Designing a nanobody against Immunity protein 50

The target was Immunity protein 50 from Eubacteriales, possibly just one domain of it. The site was a patch of helix, strand and loop that mixed hydrophobic and polar side chains.

Target sequence: MEARLEYCGNYIEIADFHHSVDEEKNGNPYNCAFDIKVRSGVFSGIADGCEYDYMELQNFITALEEMISFKRKEVTFIEIGYGNKIVFNCDRAGHIKVSGDIQGDVGSHILKFEFMTDQTVFPKFIKGLKSL

Starting nanobody (VHH): QVQLVESGGGLVQAGGSLRLSCAASGFIFSTSYMYWYRQAPGKEREWVAAIDPDGSDKEYADSVKGRFTISRDNAKNTVYLQMNSLKPEDTAVYYCYVLRDDNYWGQGTQVTVSA

A model of the two together, with the target as the first chain:
Amino acid sequence: MEARLEYCGNYIEIADFHHSVDEEKNGNPYNCAFDIKVRSGVFSGIADGCEYDYMELQNFITALEEMISFKRKEVTFIEIGYGNKIVFNCDRAGHIKVSGDIQGDVGSHILKFEFMTDQTVFPKFIKGLKSL
Amino acid sequence: QVQLVESGGGLVQAGGSLRLSCAASGFIFSTSYMYWYRQAPGKEREWVAAIDPDGSDKEYADSVKGRFTISRDNAKNTVYLQMNSLKPEDTAVYYCYVLRDDNYWGQGTQVTVSA
């Protein structure tokens, strides 16, 4: 299962998503596992072994909906396994900068990225996130 | 059901003017940001202008600033794009756009600017 935000050949993707309902019911916040894939210009990378709390995924989705409705200018997604980060910044015209950093092998690889998108690619991304 | 219907496109010589209209229905127009986008052949669709719900805040792409004016009439549920000093580079299909729960696009109106 995946959710991809893509604009002009650049993308971020939440990929290979797995949610353990049993771990969630047991109160374990590490109840989701996935990869983050990024392409930014000529560089691409994968952070595998990312983790998240499924309840916090709903907060992230709500924050993105608020952002594209101009109720919020910035949304930050930080996964709790290794701290891989994606930041969204929206201006008044609906242009949205996507930035952050992801790690490959711990201590060896970092991809720092930044690329522009706009609000038009977010409904599909949000629908993908809701399907996870 | 959201509907956006553009009109006012056509063929015009460089330096000329056109006024585009977009009639909107199926949503609360007076609380929505409204947008114009355009797409030239072989190019990505690009943002042109935006206007806030009451018409007091307007934003423009750098390529059209000073030449294009976005406006709205909330009583008529209509957004306008006044295009002056048109250039061949402005040739495109122009789209009215609103973001609600999803993207909503009009069918577009062709603007062709001849040298």
């Amino acid at each position: 299962m995946e959710a991809r935000l893509e604009y002009c050949g650049n993308y971020i993707e939440i990929a290979d998503f797995h949610h353990s309902v049993d771990e969630e019911k047991n109160g374990n916040p590490y109840n989701c596992a996935f990869d983050i894939k990024v392409r930014s210009g000529v560089f691409s990378g994968i952070a595998d072994g990312c983790e998240y709390d499924y309840m916090e995924l709903q907060n992230f989705i709500t924050a993105l909906e608020e952002m594209i409705s101009f109720k919020r200018k910035e949304v930050t997604f930080i996964e709790i396994g290794y701290g891989n980060k994606i930041v969204f910044n929206c201006d008044r015209a609906g242009h949205i900068k996507v930035s952050g950093d992801i790690q490959g092998d711990v201590g060896s690889h970092i991809l720092k990225f930044e690329f522009m998108t706009d609000q038009t690619v977010f409904p599909k991304f949000i629908k993908g996130l809701k399907s996870l | 059901q959201v509907q956006l219907v553009e009109s006012g496109g056509g063929l015009v010589q460089a330096g000329g003017s056109l006024r585009l209209s977009c009639a909107a229905s199926g949503f609360i127009f007076s609380t929505s940001y409204m947008y114009w986008y355009r797409q030239a052949p072989g190019k990505e669709r690009e943002w042109v202008a935006a206007i806030d719900p009451d018409g007091s805040d307007k934003e423009y792409a750098d390529s059209v600033k000073g030449r294009f004016t976005i406006s709205r009439d909330n009583a008529k549920n209509t957004v306008y794009l006044q295009m002056n000093s048109l250039k061949p580079e402005d040739t495109a299909v122009y789209y009215c756009y609103v973001l609600r729960d999803d993207n909503y696009w009009g069918q577009g109106t062709q603007v062709t600017v001849s040298a």

All structures here were predicted, and every verdict on binding was computed from them rather than measured. Numbering runs sequentially along each chain, with no antibody scheme, and residues belong to the nanobody unless marked as the target's.

In the starting model, CDR1 lay against target Phe70 and Gln119, CDR2 faced target Arg92, and CDR3 covered target Ile68, Gln119, Thr120 and Pro123. Each mutant was compared with the parent sequence, meaning the best design up to that point.

Leu99Thr, in CDR3, was predicted to diminish binding. The leucine had nestled against target Ile68, Gln119 and Pro123, whereas the mutant could not be placed reliably on the target. Threonine was probably too short and polar for this largely hydrophobic spot.

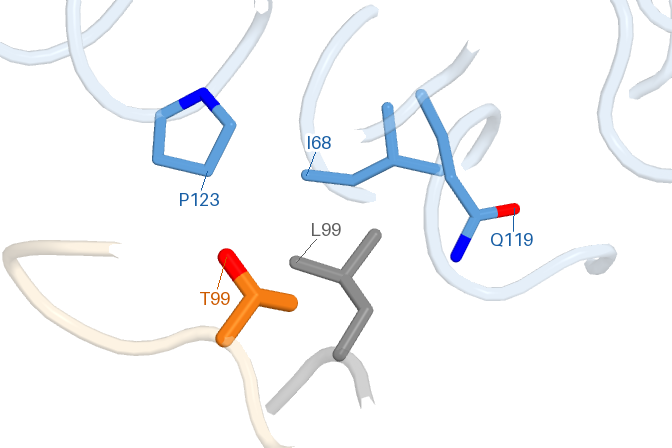
Leu99Thr is shown with the old side chain in gray, the new one in orange, and target Ile68, Gln119 and Pro123 in blue. Each close-up shows one of several predicted models, with close polar atoms joined by dashes; the text follows the consensus of the predictions, so the two can differ.

Asp57Glu with Leu99Arg was predicted to destabilize the complex. Asp57 in CDR2 had formed a salt bridge with target Arg92, and no dependable arrangement emerged to show whether glutamate kept it. Putting a charge beside target Ile68 may have been costly, but the two replacements were not separated.

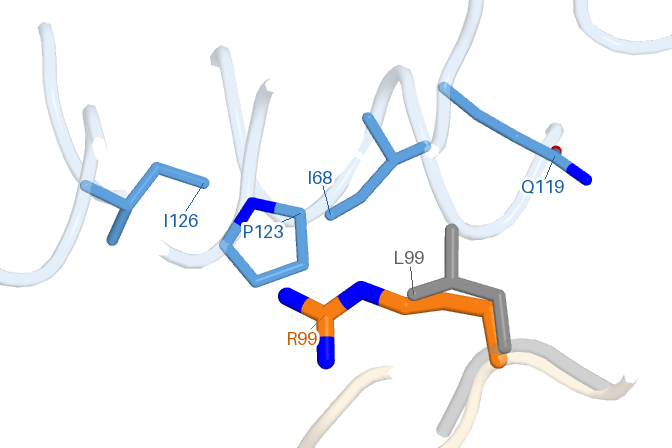
Leu99Arg is overlaid on the earlier design's pose, beside target Ile68, Gln119, Pro123 and Ile126.

With Asp102Tyr, in CDR3, the modelled interface deteriorated. The aspartate had paired with target Lys127, a salt bridge that neutral tyrosine cannot make. That loss was a plausible cause, though the mutant's own contacts were uncertain.

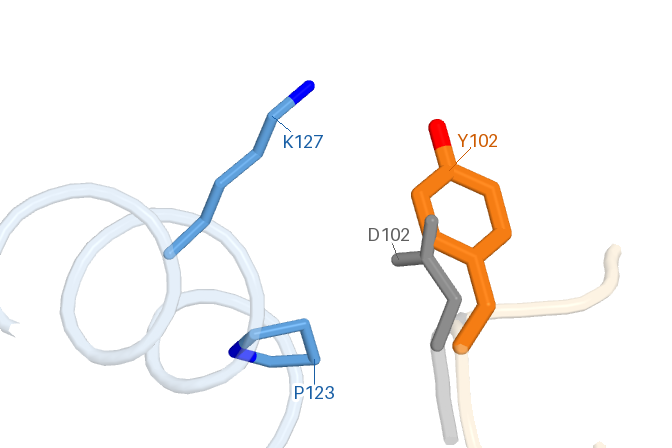
Asp102Tyr appears with target Pro123 and Lys127.

Combining Tyr33Leu and Leu99Arg was predicted to be harmful. The pair removed a CDR1 ring that had rested on target Phe70 and again put a charge at position 99. The nanobody found no convincing orientation, and either change could have been responsible.

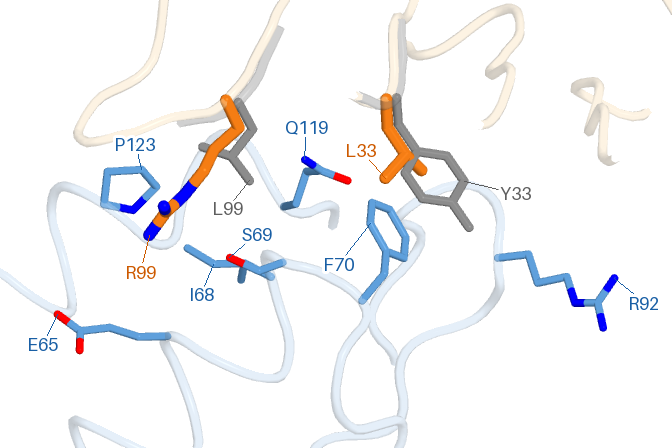
Tyr33Leu and Leu99Arg are drawn among target residues including Ile68, Phe70, Arg92 and Gln119.

Tyr97Arg was predicted to diminish binding. This CDR3 tyrosine had lain across target Gln119 and Thr120. The mutant's placement was unresolved, but a flexible, charged chain seemed a poor substitute for a flat ring.

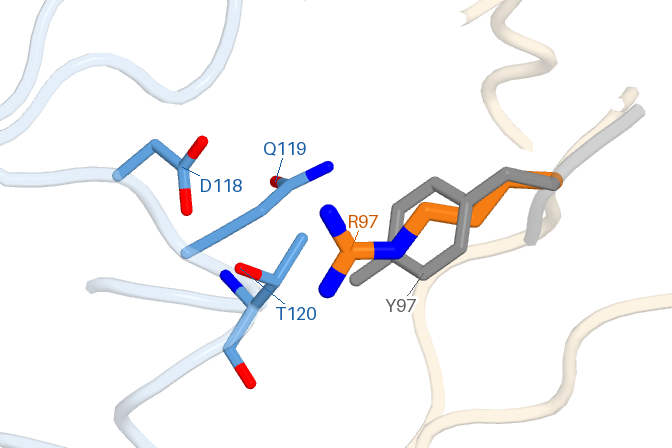
Tyr97Arg is superimposed on the earlier design's pose near target Asp118, Gln119 and Thr120.

Tyr97Phe with Leu99Ile was predicted to destabilize the complex. Both original residues had touched target Gln119, and even these conservative replacements left no trustworthy model of the contact. The missing hydroxyl, the shifted branch point or both may have mattered. The starting design remained the parent sequence.

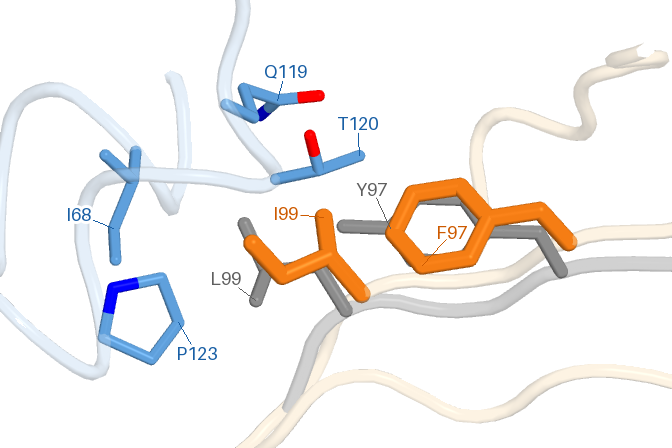
Tyr97Phe and Leu99Ile are shown with target Ile68, Gln119, Thr120 and Pro123.

Ser32Asn with Tyr33Trp, both in CDR1, was predicted to boost binding. Position 32 made no consistent target contact before or after. Trp33 kept the contact with target Phe70 and also reached target Arg92, while Glu59 lost its salt bridge to that arginine. The larger ring was the likelier contributor, although neither replacement was tested alone. Both entered the parent sequence.

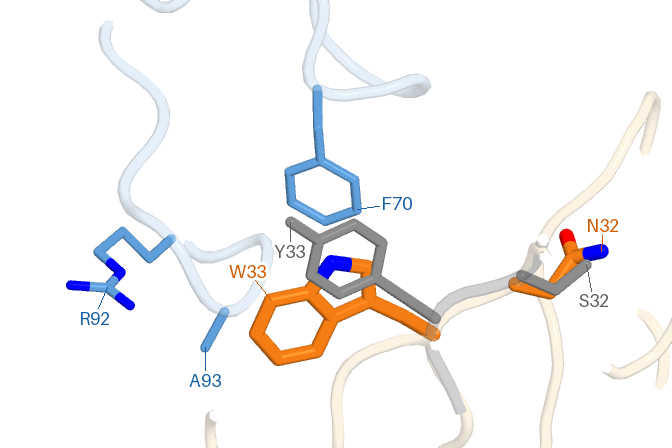
Ser32Asn and Tyr33Trp appear with target Phe70, Arg92 and Ala93.

With Asp57Tyr, the modelled interface improved greatly. The salt bridge to target Arg92 gave way to a tyrosine lying against the same residue. Arginine has a flat charged group and a hydrocarbon stem, both good partners for an aromatic ring, which may have outweighed an exposed ion pair. The gain came even though Glu59 left target Ala93 and approached the like charge of target Asp91. Tyr57 was carried forward.

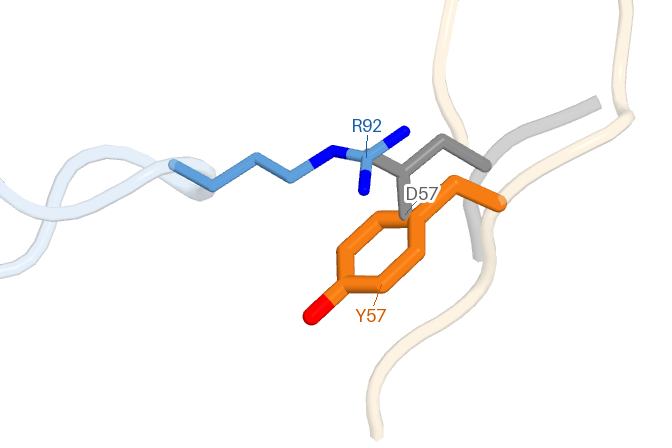
Asp57Tyr is drawn beside target Arg92.

Tyr57Thr was predicted to diminish binding sharply. Threonine hydrogen-bonded to target Arg92 in place of the ring contact, and Glu59 returned from target Asp91 to target Ala93. A hydrogen bond apparently could not make up for the lost aromatic surface.

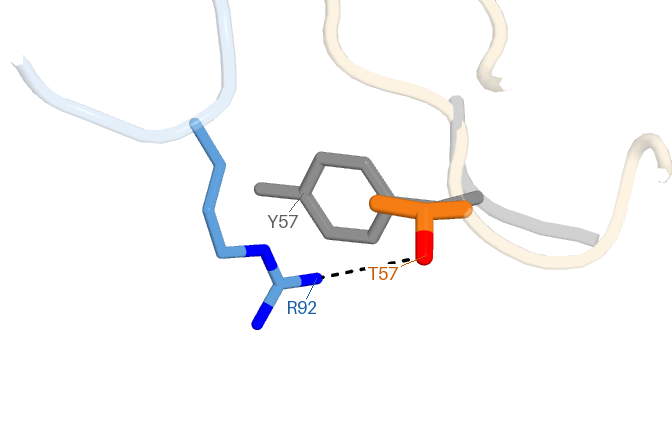
Tyr57Thr is shown next to target Arg92.

Glu59Leu, in CDR2, was predicted to be very harmful. The glutamate had sat near negatively charged target Asp91, so removing its charge might have looked attractive, yet the mutant had no reliable placement. The contacts did not explain this result.

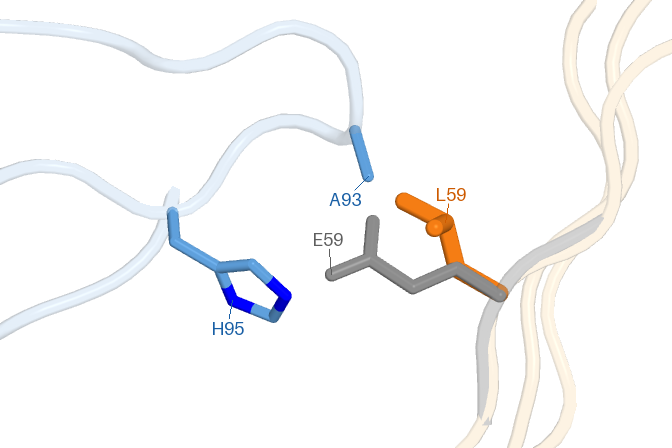
Glu59Leu is overlaid on the earlier design's pose with target Ala93 and His95.

Ala50Phe with Tyr97Thr was predicted to destabilize the complex severely. Ala50 in CDR2 had only grazed target Ala93, while Tyr97 had covered target Gln119 and Thr120. With no credible model of the new contacts, crowding at position 50 and lost surface at position 97 both remained possible causes.

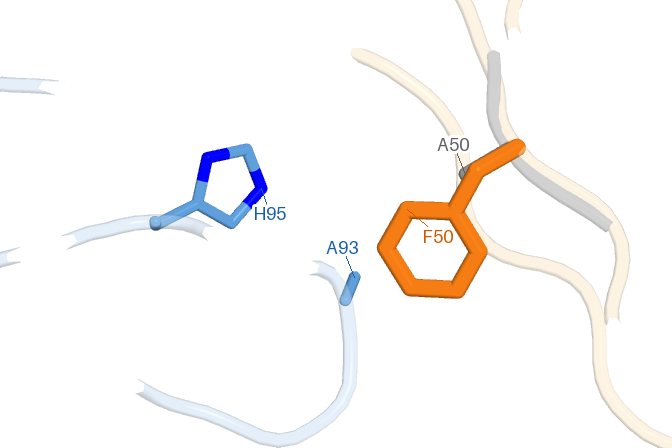
Ala50Phe is set onto the earlier design's pose near target Ala93 and His95.

Under Tyr35Thr and Tyr57Asp, the modelled interface deteriorated badly. Tyr35 in CDR1 had hydrogen-bonded to target Gln119 and the backbone of target Ala93, whereas threonine made no lasting contact. Asp57 and Glu59 both regained salt bridges to target Arg92, without rescuing the design. Because this mutant also undid the large gain from Tyr57, the cost of Thr35 itself was unclear.

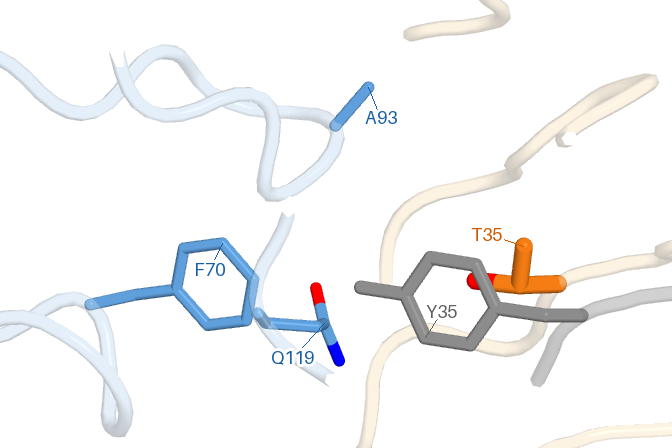
Tyr35Thr appears with target Phe70, Ala93 and Gln119.

Trp33Arg with Tyr57Asp was predicted to diminish binding greatly. Arg33 still touched target Phe70 and bonded to the backbone of target Arg92, but it lost target Ala93 and brought two positive charges together. The salt bridges from Asp57 and Glu59 returned, while Tyr35 and Tyr37 lost hydrogen bonds to target Ala93 and Asp118, respectively. Again, losing Tyr57 could have explained much of the drop.

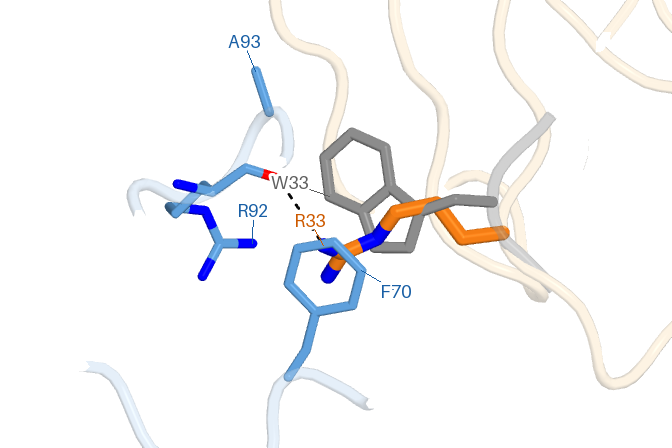
Trp33Arg is drawn with target Phe70, Arg92 and Ala93.

Tyr57Arg was predicted to be highly harmful. Like the tyrosine, the new arginine lay against target Arg92, but now two like charges were adjacent. Contact alone seemed insufficient here, with a neutral ring the better partner.

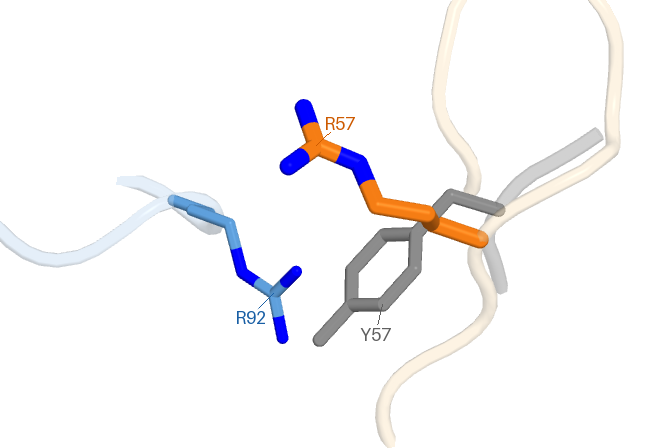
Tyr57Arg appears alongside target Arg92.

Tyr35Ile was predicted to destabilize the complex strongly. Isoleucine cannot supply the tyrosine's hydrogen bonds to target Ala93 and Gln119, which may be why the nanobody did not settle into a clear position.

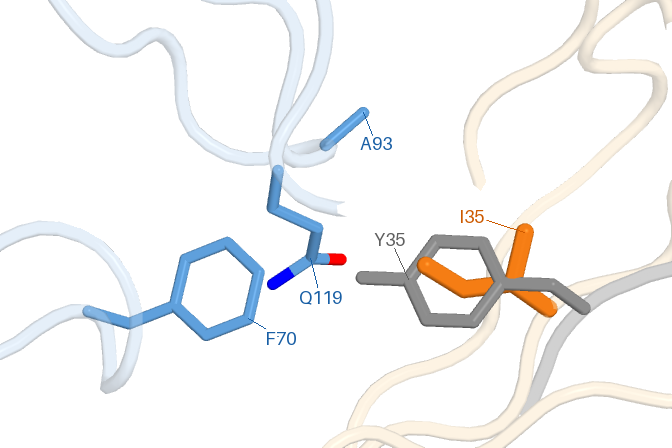
Tyr35Ile is shown with target Phe70, Ala93 and Gln119.

With Tyr97Gln, the modelled interface deteriorated markedly. Glutamine only brushed target Gln119 and Thr120, where the ring had fitted closely, and Asn103 lost contact with target Pro123. The tyrosine may have both filled this space and supported the rest of CDR3.

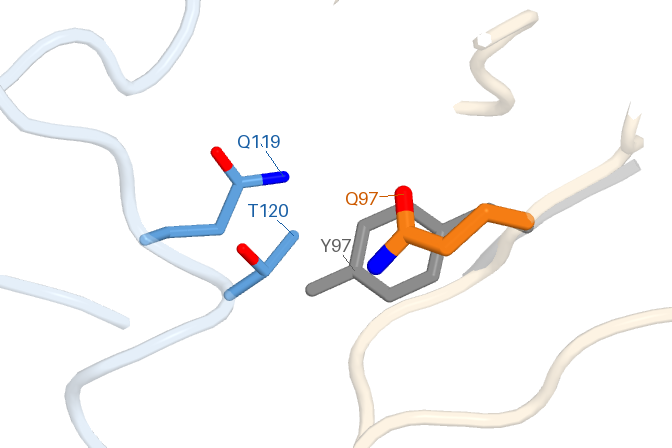
Tyr97Gln is drawn beside target Gln119 and Thr120.

Tyr35Met was predicted to diminish binding substantially. Methionine leaned on target Phe70 but made neither of the tyrosine's hydrogen bonds. Trp47 replaced Trp33 against target Ala93, and Tyr37 lost its bond to target Asp118. This suggested that Tyr35 helped align the surrounding interface in a way hydrophobic bulk could not.

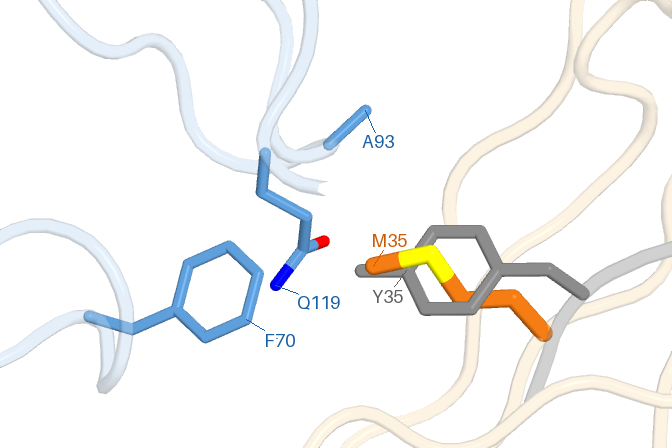
Tyr35Met appears near target Phe70, Ala93 and Gln119.

Leu99Phe was predicted to be helpful. Phenylalanine touched target Ile68 and Gln119, as leucine had in the parent sequence, and Glu59 gained a hydrogen bond to target His95. The larger nonpolar side chain probably filled the same spot more fully, and it was kept.

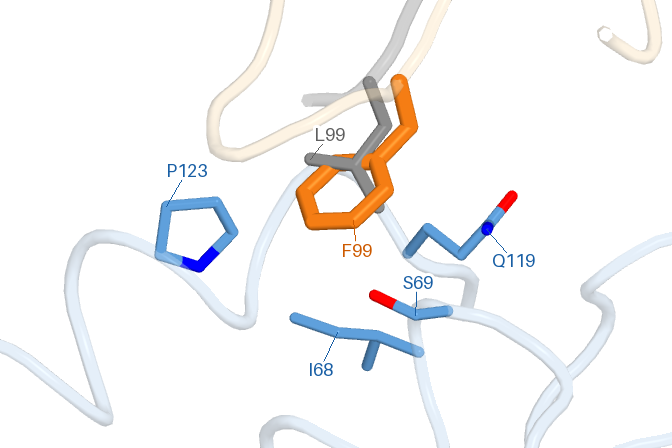
Leu99Phe is shown with target Ile68, Ser69, Gln119 and Pro123.

The best design overall carried Ser32Asn, Tyr33Trp, Asp57Tyr and Leu99Phe. It had a confidently modelled interface and was predicted to bind far better than the starting nanobody.

Final sequence: QVQLVESGGGLVQAGGSLRLSCAASGFIFSTNWMYWYRQAPGKEREWVAAIDPDGSYKEYADSVKGRFTISRDNAKNTVYLQMNSLKPEDTAVYYCYVFRDDNYWGQGTQVTVSA

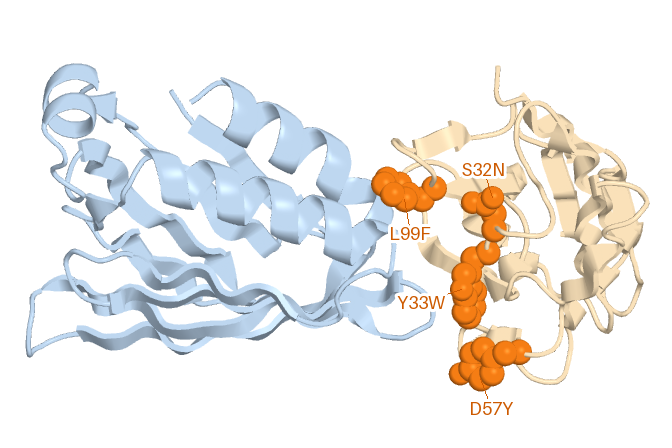
The whole final complex is shown with the target in pale blue, the nanobody in pale orange, and side chains that differ from the start as orange spheres.

For this target, the predictions favored a largely aromatic binding face. They preferred tyrosine at 57 against target Arg92, phenylalanine at 99 against target Ile68 and Gln119, tyrosine at 97 over target Thr120, and tyrosine at 35 for its hydrogen bonds to target Ala93 and Gln119. Tryptophan at 33, spanning target Phe70, Arg92 and Ala93, was favored in company with Asn32. Tyr37, Trp47 and Trp105 of the framework and Asn103 of CDR3 completed the interface but were never varied.

The predictions argued against threonine or either charge at 57, even when a salt bridge formed, and against aliphatic side chains at 35, flexible polar ones at 97 and a small polar one at 99. They also favored keeping Glu59 and, on the evidence of the starting design, Asp102, so trading acidic residues for more hydrophobic ones was no general recipe.